Mutating an antibody Fv against isomaltosyltransferase

A tryptophan in a loop is the most distinctive residue at this site on isomaltosyltransferase (ctsY) from Sporosarcina globispora. The site also includes asparagines, acidic side chains and a glycine-alanine-glycine stretch.

Target sequence: VEYEAEFGVQSGVSTNTNHAGYTGTGFVDGFETLGDNVAFDVSVKAAGTYTMKVRYSSGAGNGSRAIYVNNTKVTDLALPQTTSWDTWGTATFSVSLSTGLNTVKVSYDGTSSLGINFDNIAIV

Starting antibody: VH: QVQLQESGPGLVKPSETLSLTCTVSGFSITSYYVHWVRQAPGKGLEWLGVIWTEGRTDYNTPFTSRLTISVDTSKNQFSLKLSSVTAADTAVYYCAREWYGYSYGPFDYWGQGTLVTVSS VL: EIVLTQSPDFQSVTPKEKVTITCRASQSIGSNIHWYQQKPDQSPKLLIKRASQSISGIPSRFSGSGSGTDFTLTINSLEAEDAATYYCHQSYKWPLTFGQGTKLEIK

Computed backbone of the complex, before any changes:
Amino acid sequence: VEYEAEFGVQSGVSTNTNHAGYTGTGFVDGFETLGDNVAFDVSVKAAGTYTMKVRYSSGAGNGSRAIYVNNTKVTDLALPQTTSWDTWGTATFSVSLSTGLNTVKVSYDGTSSLGINFDNIAIV
Amino acid sequence: QVQLQESGPGLVKPSETLSLTCTVSGFSITSYYVHWVRQAPGKGLEWLGVIWTEGRTDYNTPFTSRLTISVDTSKNQFSLKLSSVTAADTAVYYCAREWYGYSYGPFDYWGQGTLVTVSS
Amino acid sequence: EIVLTQSPDFQSVTPKEKVTITCRASQSIGSNIHWYQQKPDQSPKLLIKRASQSISGIPSRFSGSGSGTDFTLTINSLEAEDAATYYCHQSYKWPLTFGQGTKLEIK
Repeated sequence: VEYEAEFGVQSGVSTNTNHAGYTGTGFVDGFETLGDNVAFDVSVKAAGTYTMKVRYSSGAGNGSRAIYVNNTKVTDLALPQTTSWDTWGTATFSVSLSTGLNTVKVSYDGTSSLGINFDNIAIV
Repeated sequence: QVQLQESGPGLVKPSETLSLTCTVSGFSITSYYVHWVRQAPGKGLEWLGVIWTEGRTDYNTPFTSRLTISVDTSKNQFSLKLSSVTAADTAVYYCAREWYGYSYGPFDYWGQGTLVTVSS
Repeated sequence: EIVLTQSPDFQSVTPKEKVTITCRASQSIGSNIHWYQQKPDQSPKLLIKRASQSISGIPSRFSGSGSGTDFTLTINSLEAEDAATYYCHQSYKWPLTFGQGTKLEIK
């Protein structure tokens, strides 16, 4: 299931369209202040380990973003450099989710680096 | 305190290479992008280009064959070289820091600028 | 290349007046427009980002509006220190471009 960043709950960030190749109606940029994030309500039928995919662009270098599940930080996800700002990468990691509703955040916190453009997440 | 400061020769002869340095302080050059912009006397602003952290550059179209932008992270310095200069390259040259978290974005801090005159 | 056309090129203004400066983009750029003030012999200073977002330390009399192709910088109740040249700047697409500038002088 895909969750578009521009339809998540945005805090301190904004939707932009100034690079090609995004899904949906845009992507999110403006991760500039600690705590800036996009949050998603992710519902699963069974507790367990899921694969989270983050679609992003990082044309200036290797970036990172913190991932929170239910207000607990679960990883600092590496976002390897993309060939350009119009090229999108996918970063993948395993995430533990509880039965029912989970709040998943892609956040800029004290361990995060670089500006990145954030397109969507997928939970599989 | 964020500072950017351009330096280099104020006079360059036609056909030679203009070479400038931008020294920065008060921020991490691995977290912010620095652009070069110039302004001919009495004229508007012209974007020249940017270097990204991996060394890739984006240059404004008229300059792609003549412009080299580089960075020395150990010295907190960006460099601009513009080859084969003519009188049309006479300008104040600025380095400017891009607002954090954007690509491309606005420029929040600018150096004071340095005038380069191309004359025999 | 995206051309930004400012209007007017020049305006002589009286303190306390409301001043508007427009910037028109040759194609839609969303809100990817920024405004700078440049006083004589000084570097540009960022006033407004992303069409309408305020910048800390900039007087509240400066505001911006617009989206798509038509953008406006407004100075509510002009002060004498606002005499300067104003530039719009697009960050939507390489190469980055500036408007030709609008010079404000005090009557």

Numbering runs sequentially along each chain, not by an antibody scheme. Every structure and binding outcome here is computed, and none is measured. Each design is built on the reference, the best design so far, and compared with it.

1. The heavy-chain Y33W and W52I mutant has diminished predicted binding. Both original rings rest against target A60, and the mutant cannot be placed reliably. Enlarging one ring while removing the other may spoil the fit around this small residue. The starting antibody remains the reference.

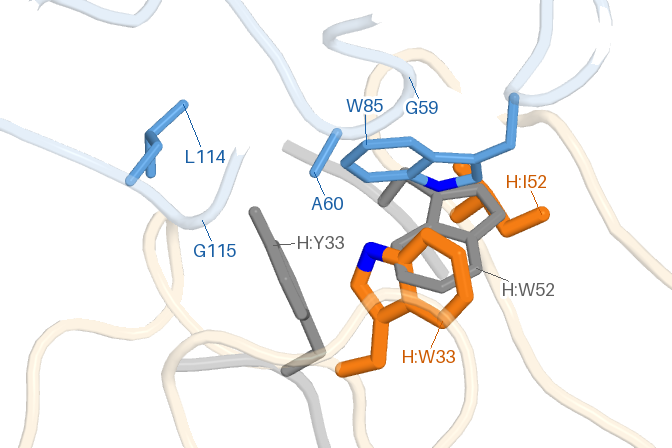
Heavy-chain Y33W and W52I, with old side chains gray, new ones orange, and target residues including A60, W85 and L114 blue. Dashes in these pictures mark polar contacts in a single prediction; a bond that most other predictions lack is treated as absent in the text.

2. For heavy-chain S31V, W99S and S103F, computed binding is far weaker. Originally, S31 grazes target L114, W99 lies against target E32 and hydrogen-bonds to it, and S103 meets target W85. No dependable complex emerges. Losing the indole or crowding the serine's space could be responsible, and the mutations are dropped.

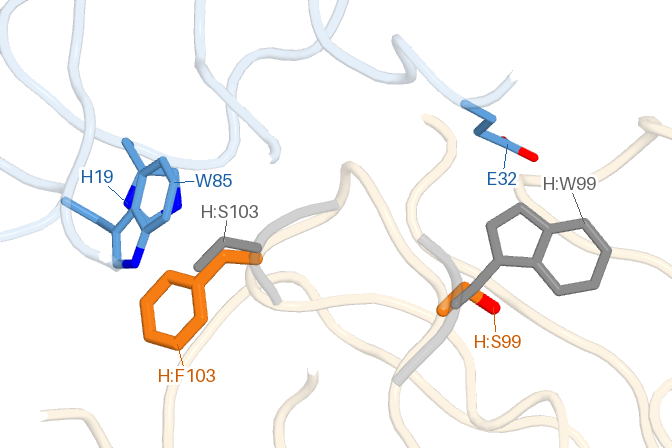
Heavy-chain S103F and W99S beside target H19, E32 and W85.

3. Applied together, heavy-chain E54S and light-chain N32D and I33L are predicted to benefit binding. S54 retains the glutamate's hydrogen bond to target Q81 and adds bonds to the backbone of target A60, perhaps because a short side chain lets the loops approach. Light-chain D32 still bonds to target N16 but stops leaning on target N18, while position 33 makes no lasting contact. Heavy-chain S103 gains a backbone bond to target N18. The three mutations share the credit and enter the reference.

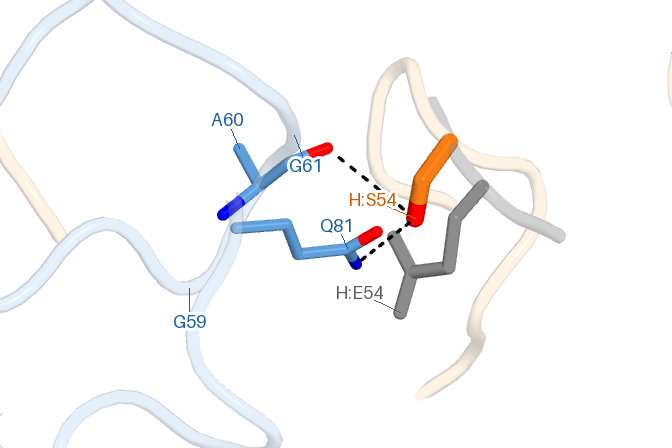
Heavy-chain E54S with target G59, A60, G61 and Q81.

4. Given light-chain K93S and W94R, the antibody is expected to bind about as before. Neither position holds the target steadily, before or after. Light-chain D32 settles against target N18, while heavy-chain S103 loses hydrogen bonds to target N18, H19 and N117, apparently at little net cost. The reference stands.

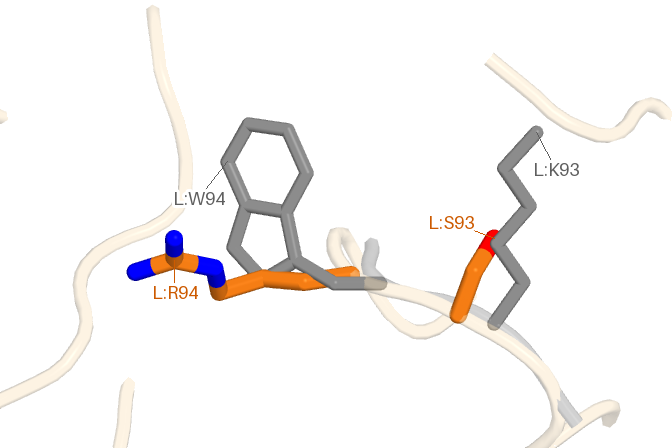
Light-chain K93S and W94R, with no target residue near enough to draw.

5. Heavy-chain Y100I with S103H is modelled as roughly binding-neutral. Y100 spans target E32, Y108 and L114, hydrogen-bonding to the last two, whereas isoleucine has no hydroxyl and reaches only E32. Histidine keeps the serine's contact with target H19 and W85 but loses its bonds to N18 and N117. New contacts from heavy-chain Y33 to target G115 and heavy-chain T53 to target L114 may compensate. Neither mutation is kept.

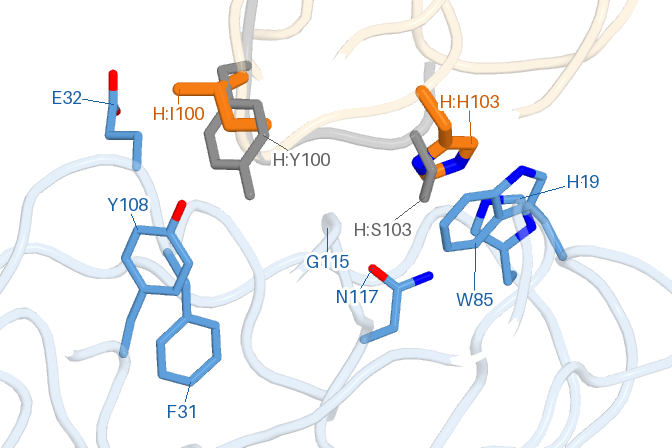
Heavy-chain S103H and Y100I among target H19, E32, W85 and Y108.

6. The heavy-chain R56Q and light-chain K93R mutant largely preserves predicted binding. Position 56 trades a hydrogen bond to the backbone of target G59 for one to target Q81, plausibly an even exchange. Neither basic residue at 93 engages the target consistently. The reference is unchanged.

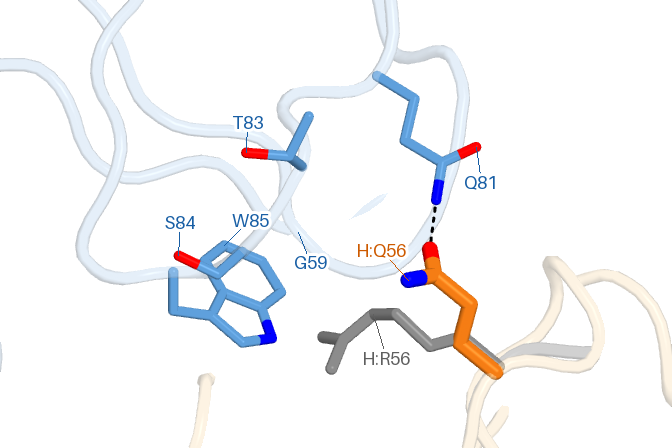
Heavy-chain R56Q near target G59, Q81 and T83.

7. For heavy-chain T53W, Y100T and G101M, computed binding is far weaker. In the reference, T53 and G101 bond to the backbones of target A60 and G30, respectively, and Y100 covers target E32, Y108 and L114. The mutant finds no convincing placement. Backbone bonds require close approach, so added bulk at 53 or 101 is a reasonable suspect, though Y100T may contribute. All three are discarded.

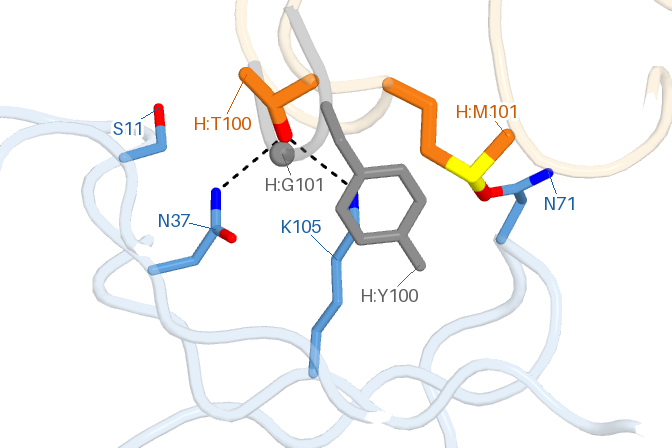
Heavy-chain Y100T and G101M, with the old binder laid onto the new pose near target S11, N37, N71 and K105.

8. In this antibody, light-chain D32N, K93N and W94R are predicted to help binding. The restored N32 keeps the bond to target N16 and again lies against target N18. Positions 93 and 94 still lack stable contacts, and heavy-chain W99 no longer rests on target E32. These small shifts do not clearly explain the gain. This design becomes the reference.

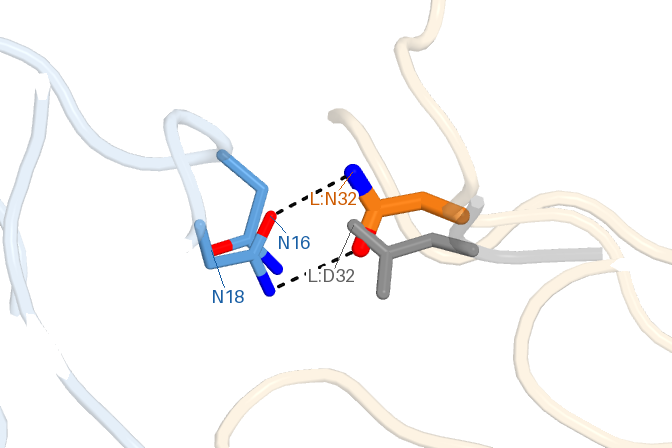
Light-chain D32N beside target N16 and N18.

9. With heavy-chain R56Q and E98Q and light-chain N93R, the antibody is predicted to bind better. Q56 gives up the arginine's bond to target G59 and links to target Q81 and the T83 backbone, as suits an amide that both donates and accepts hydrogen bonds. Position 98 has no steady contact either way, and R93 only brushes target N18. Light-chain Y92 gains bonds to target T17 and N18, while light-chain R50 loses its salt bridge to target D29. R56Q brings no predicted gain in design 6, so the benefit may depend on the combination. All three carry forward.

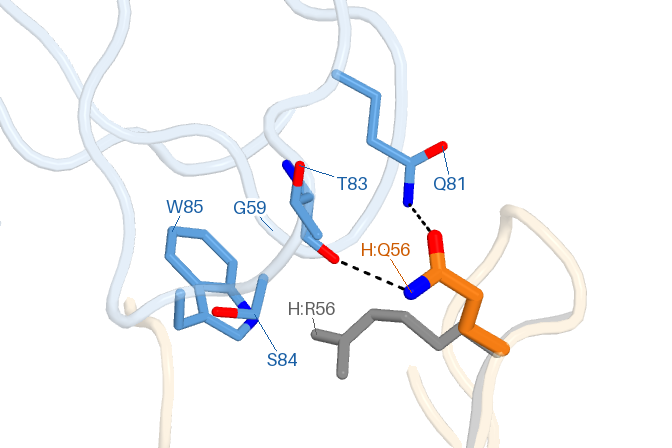
Heavy-chain R56Q with target G59, Q81, T83 and W85.

10. Light-chain K49R is predicted to be about neutral for binding. Either side chain at this framework position forms a salt bridge with target E32, suggesting that both shapes deliver the charge adequately. Light-chain R93 gains a bond to the backbone of target N18, but light-chain R50 loses its bond to target S14, and light-chain R94 loses a salt bridge that the reference makes with target D86. Lysine stays.

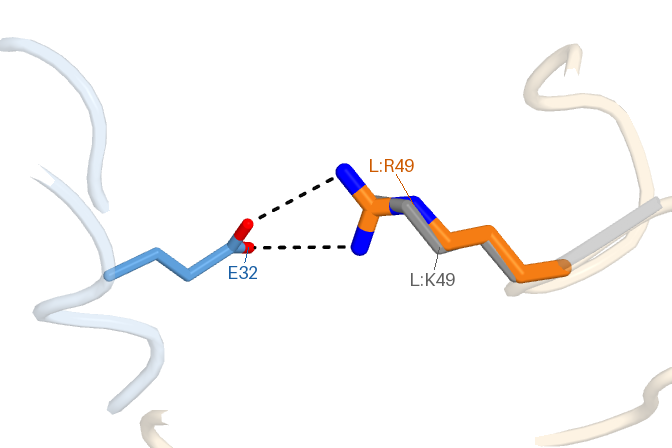
Light-chain K49R facing target E32.

11. In the light-chain N32D mutant, modelled binding is essentially preserved. Amide and carboxylate are similar in size, and both hydrogen-bond to target N16. This isolated swap cautions against crediting design 8 to D32N alone. The reference keeps asparagine.

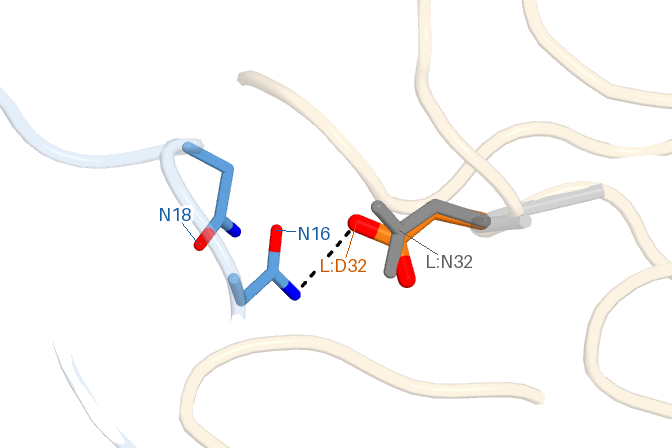
Light-chain N32D next to target N16 and N18.

12. For light-chain N32E, computed binding is about unaltered. The longer acid still bonds to target N16 but approaches the like charge of target D29. Heavy-chain G101 loses its bond to target G30, and light-chain K49 and R50 lose their links to target E32 and S14. The contacts do not explain why this costs so little. The mutation is not retained.

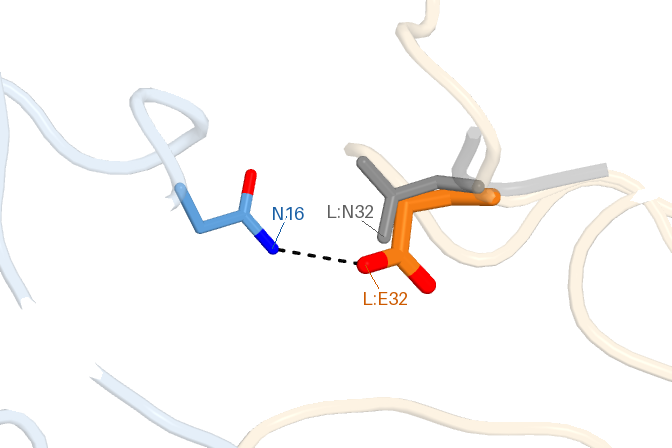
Light-chain N32E alongside target N16.

13. Applied to the reference, heavy-chain Q56R and light-chain N32D and R93S are expected to be roughly neutral. R56 exchanges the bonds to target Q81 and T83 for a bond to the G59 backbone and contact with S84. D32 maintains the bond to target N16, and S93 forfeits a marginal touch on target N18. The target loops near position 56 seem to accommodate either polar side chain. The reference holds.

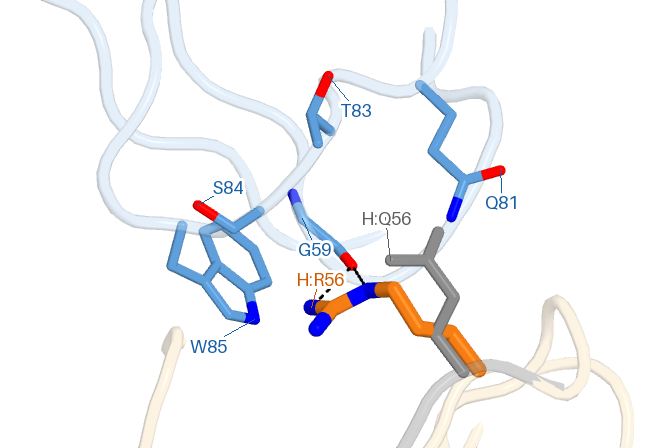
Heavy-chain Q56R among target G59, Q81, T83 and S84.

14. Heavy-chain S103W with light-chain R50T is a large predicted loss for binding. S103 bonds to target N18 and H19 while nestling against H19 and W85, and R50 bonds to target S14. The mutant yields no trustworthy arrangement. Tryptophan may be too large for the serine's niche, or threonine too short to replace arginine, and these effects cannot be separated. Both mutations are dropped.

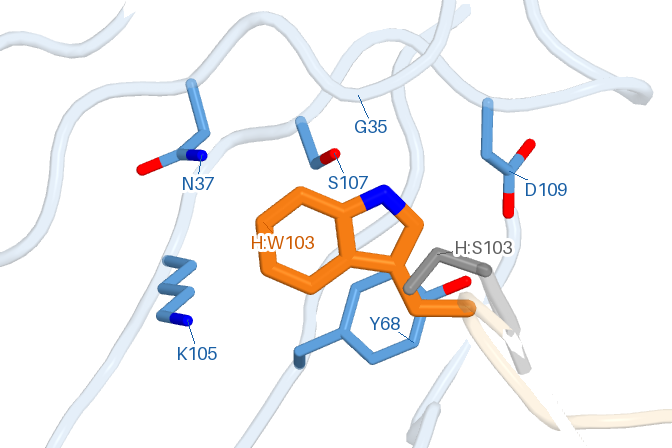
Heavy-chain S103W, with the old binder laid onto the new pose near target N37, Y68, K105 and D109.

The best design overall is design 9, with a confidently modelled interface and far better predicted binding than the start. It carries heavy-chain E54S, R56Q and E98Q and light-chain I33L, K93R and W94R.

Final sequences: VH: QVQLQESGPGLVKPSETLSLTCTVSGFSITSYYVHWVRQAPGKGLEWLGVIWTSGQTDYNTPFTSRLTISVDTSKNQFSLKLSSVTAADTAVYYCARQWYGYSYGPFDYWGQGTLVTVSS VL: EIVLTQSPDFQSVTPKEKVTITCRASQSIGSNLHWYQQKPDQSPKLLIKRASQSISGIPSRFSGSGSGTDFTLTINSLEAEDAATYYCHQSYRRPLTFGQGTKLEIK

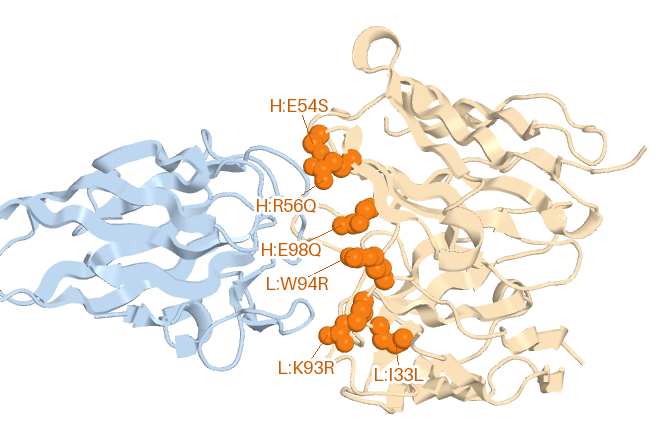
The whole final complex, with the target pale blue, the binder pale orange and side chains that differ from the start as orange spheres.

The predictions favor a close fit around target A60, with aromatic heavy-chain Y33 and W52 against it and small polar T53 and S54 bonding to its backbone. Heavy-chain 56 accepts glutamine or arginine. In the third heavy-chain loop, aromatic W99, Y100 and Y102 surround target E32, G101 pairs with the backbone of target G30, and S103 and Y104 meet target H19. Isoleucine at 100 and histidine at 103 are tolerated together.

The favored light chain offers a positive charge at 49 for target E32, R50 for target S14, and R94 for target D86. Its Y92 lies along target T17 and N18, and an amide or acid at its position 32 bonds to target N16.

The predictions argue against replacing heavy-chain Y33 and W52 together, and against combinations that put bulky hydrophobic residues at heavy-chain 53, 101 or 103 while shrinking heavy-chain W99, heavy-chain Y100 or light-chain R50. Those warnings come from grouped mutations, so no single substitution takes the blame.